# An antibody against Hamiltosporidium dUTPase, side chain by side chain

The starting design is an antibody Fv, a heavy and a light variable domain, modelled against deoxyuridine 5'-triphosphate nucleotidohydrolase (dUTPase) from Hamiltosporidium. Every structure and every effect on binding described here is computed, not measured.

Target sequence: MTYTIKKIHHDAKVPHRQTSGSAGYDLYTCTSGKIAPETTAFIHTGILLEVPYLTLILPRSGLASKHLIDVSGEYIPPNKLQEIVVCVTNYGKEEFIYNVNDRIAQMVFTFCN

Starting design: VH: QVQLVQSGAEVKKPGSSVKVSCKASGGSIRNDLVSWVRQAPGQGLEWMGWILPIVSKTNYAQKFQGRVIITADESSNTAYMELNSLKSEDTAVYYCAKEPESDPSKKVQDPDTWLAIWGQGTMVTVSS VL: DIVLTQTPLSLPVSLGDQASISCRSSQSLENTEGESLFHWYLQKPGQSPKLLIYKVSNRFSGVPDRFSGSGSGTDFTLKISRVEAEDLGVYFCSQVDPYLRVTFGAGTKLELK

In silico complex, binder last:
Amino acid sequence: MTYTIKKIHHDAKVPHRQTSGSAGYDLYTCTSGKIAPETTAFIHTGILLEVPYLTLILPRSGLASKHLIDVSGEYIPPNKLQEIVVCVTNYGKEEFIYNVNDRIAQMVFTFCN
Amino acid sequence: QVQLVQSGAEVKKPGSSVKVSCKASGGSIRNDLVSWVRQAPGQGLEWMGWILPIVSKTNYAQKFQGRVIITADESSNTAYMELNSLKSEDTAVYYCAKEPESDPSKKVQDPDTWLAIWGQGTMVTVSS
Amino acid sequence: DIVLTQTPLSLPVSLGDQASISCRSSQSLENTEGESLFHWYLQKPGQSPKLLIYKVSNRFSGVPDRFSGSGSGTDFTLKISRVEAEDLGVYFCSQVDPYLRVTFGAGTKLELK
């Protein structure tokens, strides 16, 4: 079994493995936008992913500590091509601004059979 | 090789709808963008939209938003384009076209979007 | 939306001539990786369009090497080094925007003098 990443946005960026020895891969937004205080937005990565592993979408610690934003935990079932969309809630008092290819979440593969 | 075969010519009255089919053989449409392009007599090419069947995702040209519906049936390997509220200006040849078949050995598949494979076209005539 | 302007709209030639067709985009077609999703098609009388050149300069399978594409940013050119009778027809440029939406130029009719 191999994995597949299909881009469906021309500015989509392939998830990159963190160099810290973590099992996480950075997820990048393919668009720019704003999230008002106390609101939730769905941020598109512009990619479809199919892997033989259960995949978890998790927050990045830097965003939580600096901007008071939360990424809702989700999982992506194995062996099905699905679009990766990140659900982000701004708990801060200021507008959260993101730009094309900013890192907005991470994903971790689990080795569940 | 993948081949696209479209349904036959149609004559329609203004205000009605048309649904054109595009059946693929020699490969699946499941993982590839299937586009619809029309050409009025003596005119250029006009992209209407595409579908990515595996996730049922569509994208429509602004001009056709609200009037066009593009669908796919994976079991019959067929894409469909339905155009509603027809006007005489909608008289055209309607083509389906698709990007090259994805290479399953590649880990990262870029959007190819160049329309390598074209159907034969379906003439739709809208007249009272 | 992105507008493609082809020039000339009609190009009379003699067989054996060199031909050059221009296509200008209303905005840069480069994505964040520097790639341009810009393509050329030929439609012969009574036929469906056929792909000639994809991604600016890549000849599609079966396209003779007398066809060449070039350009970047907003300006793109298709050249035919020696026109043959089978090359007559209408040439369309095409672009793909970040959301994979397609636009065609108005076409250039290559015809005998």

Residues are numbered sequentially along each chain, with antibody positions marked heavy or light.

The antibody sits on the target's N-terminal stretch. CDR-H3 runs alongside it, with heavy K107 and Q109 making backbone hydrogen bonds to target I5 and K7. Heavy E99 forms a salt bridge with target K6, while heavy D110 and light E33 pair with target K7. Further along, CDR-L1 and CDR-L3 gather around the loop holding target H9, H10 and D11.

## The light chain at the histidine loop

The first mutant combines light L37T, P98Y and Y99K. Light L37 and P98 both rest against target H10, P98 also shares a backbone hydrogen bond with it, and light Y99 lies against target H9 and T31.

Predicted binding is much weaker, and the model cannot place the antibody with confidence. Crowding from the tyrosine or loss of the packing around the histidines could be responsible, but the three effects cannot be separated. The starting design stays.

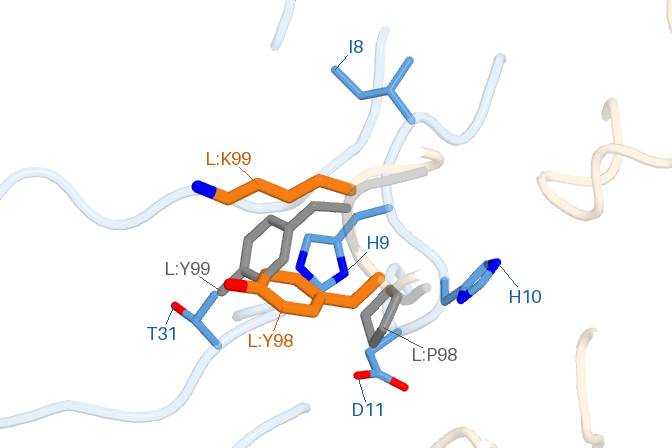
Light P98Y and Y99K near target H9, H10 and T31, with old side chains in gray, new ones in orange and target residues in blue. Dashes in these pictures mark polar contacts in a single prediction; the discussion ignores those that don't recur across predictions.

## CDR-H3 beside target K6

Heavy S102D puts a negative charge on a residue that only grazes target K6. Predicted binding is essentially unchanged, so the serine is kept. The aspartate does form a salt bridge with the lysine. Charged groups must shed water to pair up, and that cost may cancel the benefit here.

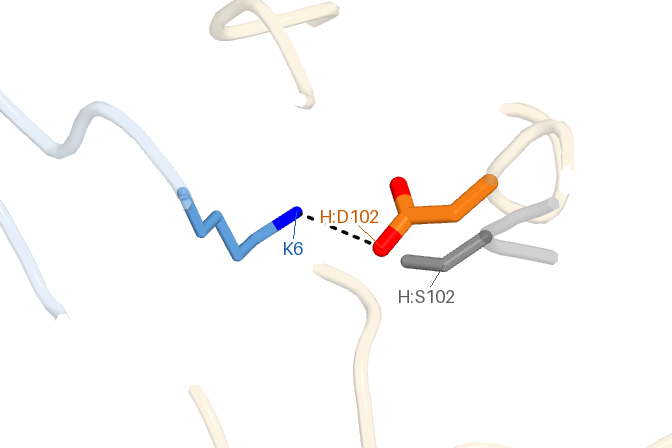
Heavy S102D beside target K6.

## CDR-L3 and its neighbors

Light P98G removes the proline ring that leans on target H10, next to the backbone hydrogen bond between the two residues.

Predicted binding is stronger, making this the best design so far. The glycine keeps that bond, and its backbone now also hydrogen-bonds to target H9 and H10. Elsewhere, heavy V55 meets target L48 and light T32 meets target V100. Glycine is flexible and has the backbone NH that proline lacks, which probably lets the loop fit the histidines more closely.

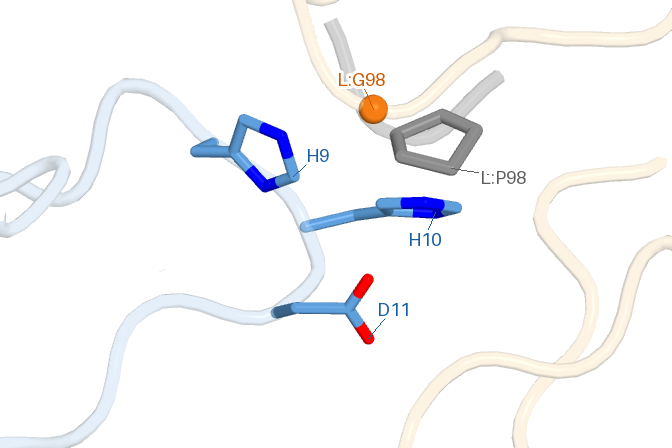
Light P98G with target H9, H10 and D11.

The next mutant carries heavy N31D, heavy K57L and light G98P. Heavy N31 hydrogen-bonds to target K6 through its backbone, heavy K57 touches target I8 and now pairs with target E83, and light G98 makes the bonds just described.

This time predicted binding is weaker, and all three are dropped. Heavy D31 keeps its backbone bond, but heavy L57 retains only the I8 contact. Light P98 trades the extra histidine bonds for packing, and the contacts with target L48 and V100 vanish. Restoring proline likely undoes the earlier gain, though the lost salt bridge may also contribute.

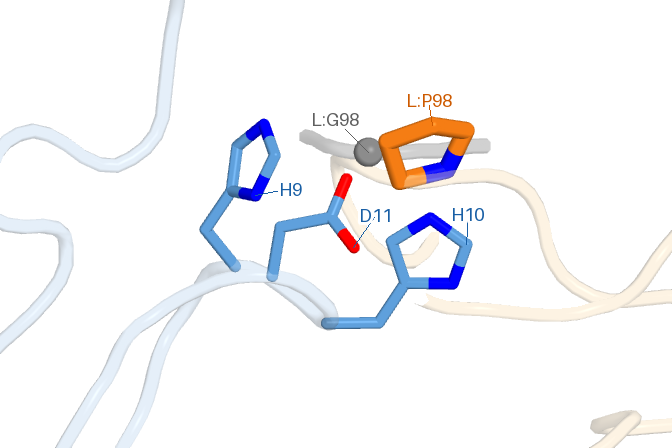
Light G98P with target H9, H10 and D11.

Light L37M swaps a branched side chain that presses on target H10 for a slimmer, more flexible one. It makes no real difference to predicted binding, and leucine stays. The methionine only brushes the histidine, suggesting that snug packing from this position is not critical.

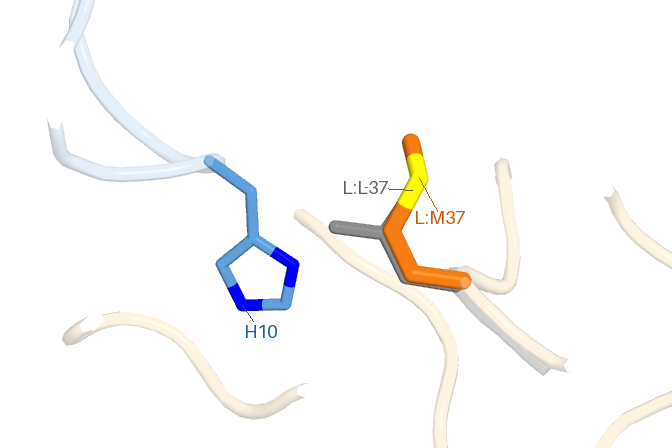
Light L37M next to target H10.

## The strand and loop from target K6 to H10

Heavy P111I, light N31M and light L100S come together. Heavy P111 sits against target K7. Light N31 touches target H10 and hydrogen-bonds to its backbone, while light L100 covers target I8 and H9.

The result is weaker predicted binding, so none is carried forward. Heavy I111 contacts target K6 and I8, light S100 hydrogen-bonds to target H10, and heavy T113 reaches H10 too. However, light M31 loses the asparagine's hydrogen bond and only skims target H10 and D11, and neighboring light T32 lets go of target D11 and V100. A loosened CDR-L1 and the missing leucine are both plausible causes.

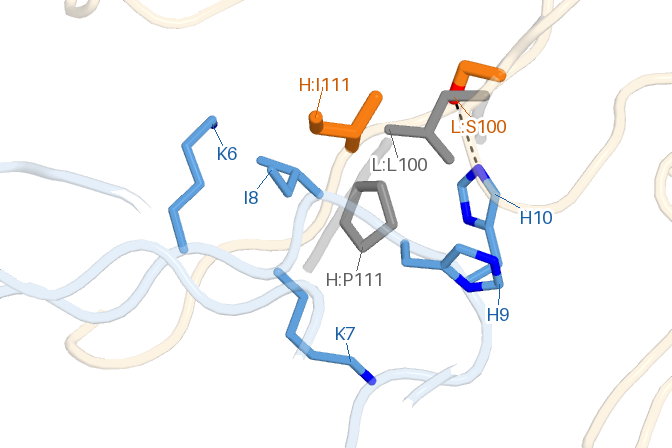
Heavy P111I and light L100S along target K6 to H10.

Heavy P111L changes only the proline that rests on target K7. Predicted binding comes out stronger, and this becomes the best design so far.

The leucine lies against target K6 and makes a backbone-to-backbone hydrogen bond with target K7. Heavy Q109 switches from packing against K6 to hydrogen-bonding with it, and heavy L52 loses its K6 contact. Replacing proline frees an NH that may extend the pairing along the target strand. Isoleucine showed no such bond, so side-chain shape or the substitutions that accompanied it probably matter too.

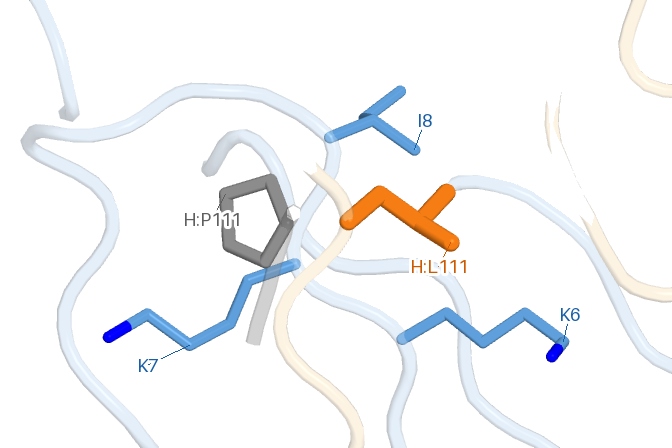
Heavy P111L with target K6, K7 and I8.

## Around the two target lysines

Heavy P104L replaces another CDR-H3 proline, one with no consistent target contact. Predicted binding holds level, and the proline stays. The leucine just reaches target K6, and heavy Q109 regains its packing there, but these touches appear to add little.

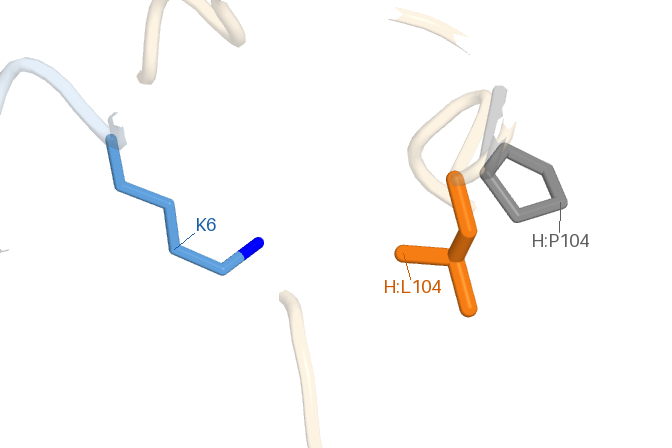
Heavy P104L near target K6.

Heavy Q109E charges a residue that hydrogen-bonds to target K6 and pairs its backbone with target I5 and K7. There is no appreciable change in predicted binding, so glutamine is retained.

The backbone bonds survive, and the K6 hydrogen bond becomes a salt bridge. Heavy L111 picks up target K7, while heavy V55 loses target L48 and heavy V108 loses target V14. The gains and losses may offset each other, or the shared backbone bonds may simply be what counts at this position.

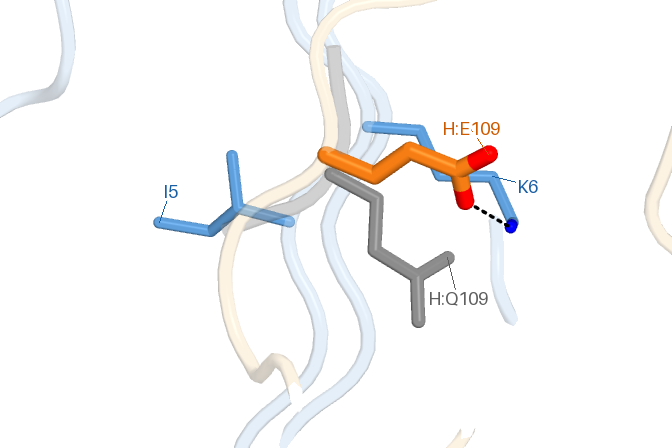
Heavy Q109E with target I5 and K6.

Heavy P104L returns, joined by heavy T113N and light E33D. None of the three old residues holds a consistent target contact at this stage, including light E33, which originally paired with target K7.

Predicted binding strengthens, and all three enter the best design so far. The contacts do not explain why. Heavy N113 and light D33 make no lasting ones, and the only additions, heavy L104 grazing target K6 and heavy Q109 packing against it, also appeared with P104L alone. The gain therefore seems to need at least one of the other two substitutions, perhaps through an effect on loop shape.

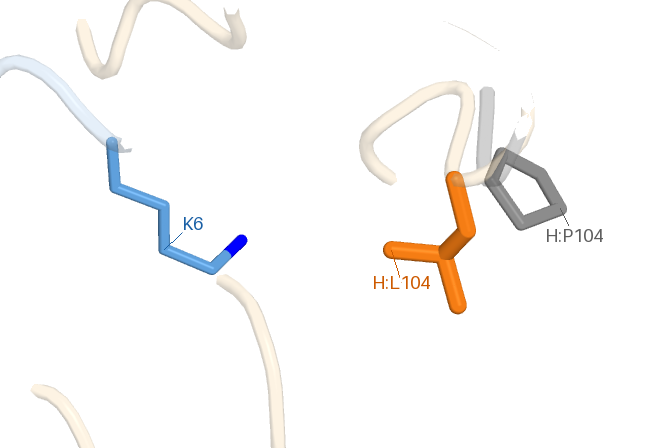
Heavy P104L, one of this mutant's three substitutions, near target K6.

Heavy D110E lengthens the acid that forms a salt bridge with target K7. Predicted binding stays about the same, and aspartate is kept. Glutamate preserves the bridge and adds some packing, so the flexible lysine can apparently accommodate either length.

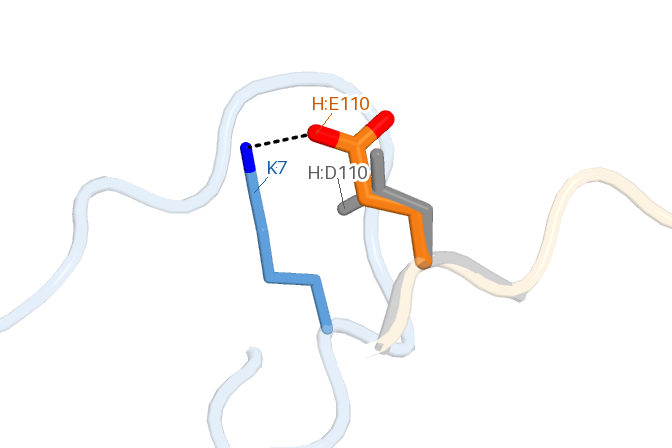
Heavy D110E with target K7.

Heavy N31D is now made alone, at the CDR-H1 residue whose backbone hydrogen-bonds to target K6. It leaves predicted binding where it was and is not adopted. The aspartate keeps the backbone bond and adds both packing and a salt bridge with K6. This lysine already has several partners, which may leave little for another acid to gain.

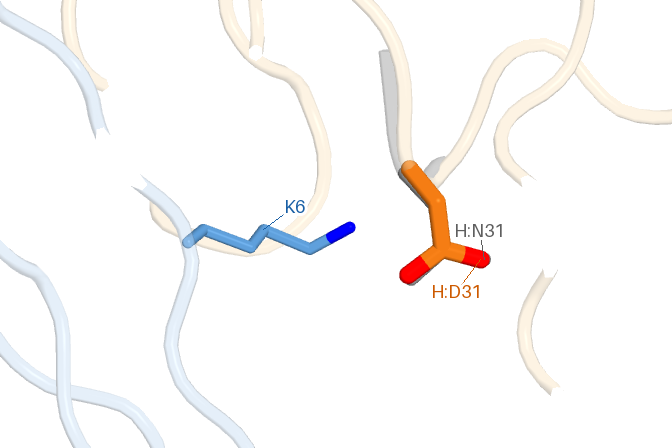
Heavy N31D with target K6.

## The CDR3 loops of both chains

Heavy V108P is combined with light G98L and L100K. Heavy V108 nestles against target I5 and V14, the backbone of light G98 bonds to target H9 and H10, and light L100 rests on target I8.

Predicted binding is far weaker, with no reliable placement of the antibody, and the mutant is set aside. Proline could distort the paired stretch of CDR-H3, leucine could crowd the histidines, and lysine brings a charge to a hydrophobic contact. Which of these dominates is unknown.

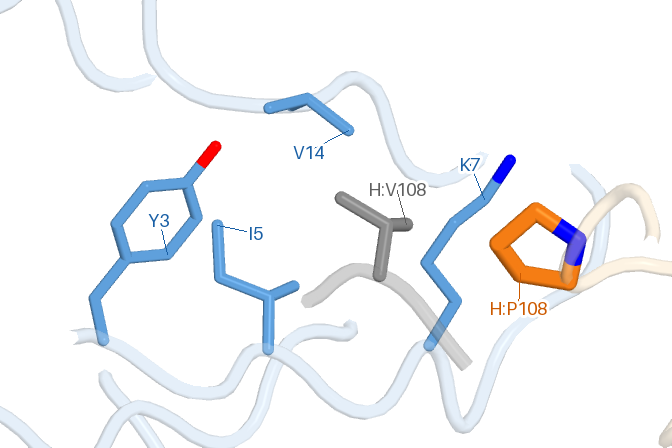
Heavy V108P, laid onto the earlier design's pose, with target Y3, I5, K7 and V14.

Heavy L104V shortens the leucine that grazes target K6. Predicted binding is effectively the same, and leucine remains. Valine has no consistent target contact, which fits the idea that this side chain contributes little directly.

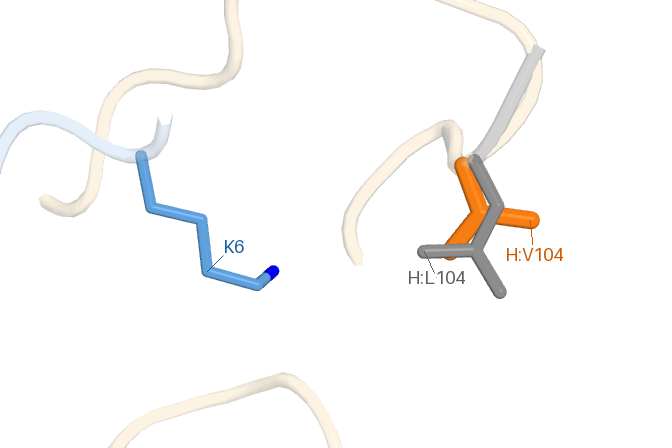
Heavy L104V near target K6.

## The whole interface

The best design overall carries heavy P104L, P111L and T113N with light E33D and P98G. Its predicted binding is much stronger than that of the starting design, although the modelled interface is only moderately confident.

Final design: VH: QVQLVQSGAEVKKPGSSVKVSCKASGGSIRNDLVSWVRQAPGQGLEWMGWILPIVSKTNYAQKFQGRVIITADESSNTAYMELNSLKSEDTAVYYCAKEPESDLSKKVQDLDNWLAIWGQGTMVTVSS VL: DIVLTQTPLSLPVSLGDQASISCRSSQSLENTDGESLFHWYLQKPGQSPKLLIYKVSNRFSGVPDRFSGSGSGTDFTLKISRVEAEDLGVYFCSQVDGYLRVTFGAGTKLELK

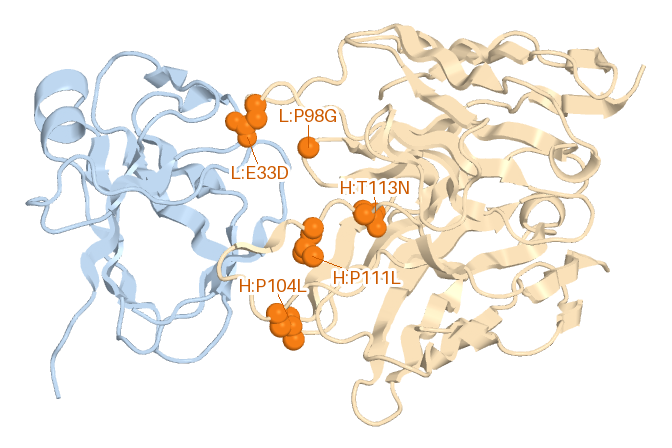
The final complex, with the target in pale blue, the antibody in pale orange and side chains that differ from the start as orange spheres.

The predictions favor a binder that pairs its backbone with the target's N-terminal strand. Heavy K107, Q109 and L111 do this at target I5 and K7, and leucine is preferred to proline at heavy 111. At the histidine loop they favor glycine at light 98, whose backbone reaches target H9 and H10.

Around that core, the best design uses hydrophobic side chains at heavy 108 for target I5 and V14, light 100 for target I8, and heavy 54 and 55 for target L81 and L48. Light Y99 lies against target H9, and polar light N31 and T32 hold target H10 and D11. Either acid serves at heavy 110 opposite target K7, and heavy K57 complements target E83. Several of these were changed only in groups or not at all, so their individual importance is uncertain.

Extra acids aimed at target K6 bring no predicted gain. The predictions argue against proline at heavy 111 or light 98, and against combinations that put bulk at light 98 while disrupting the hydrophobic packing beside it.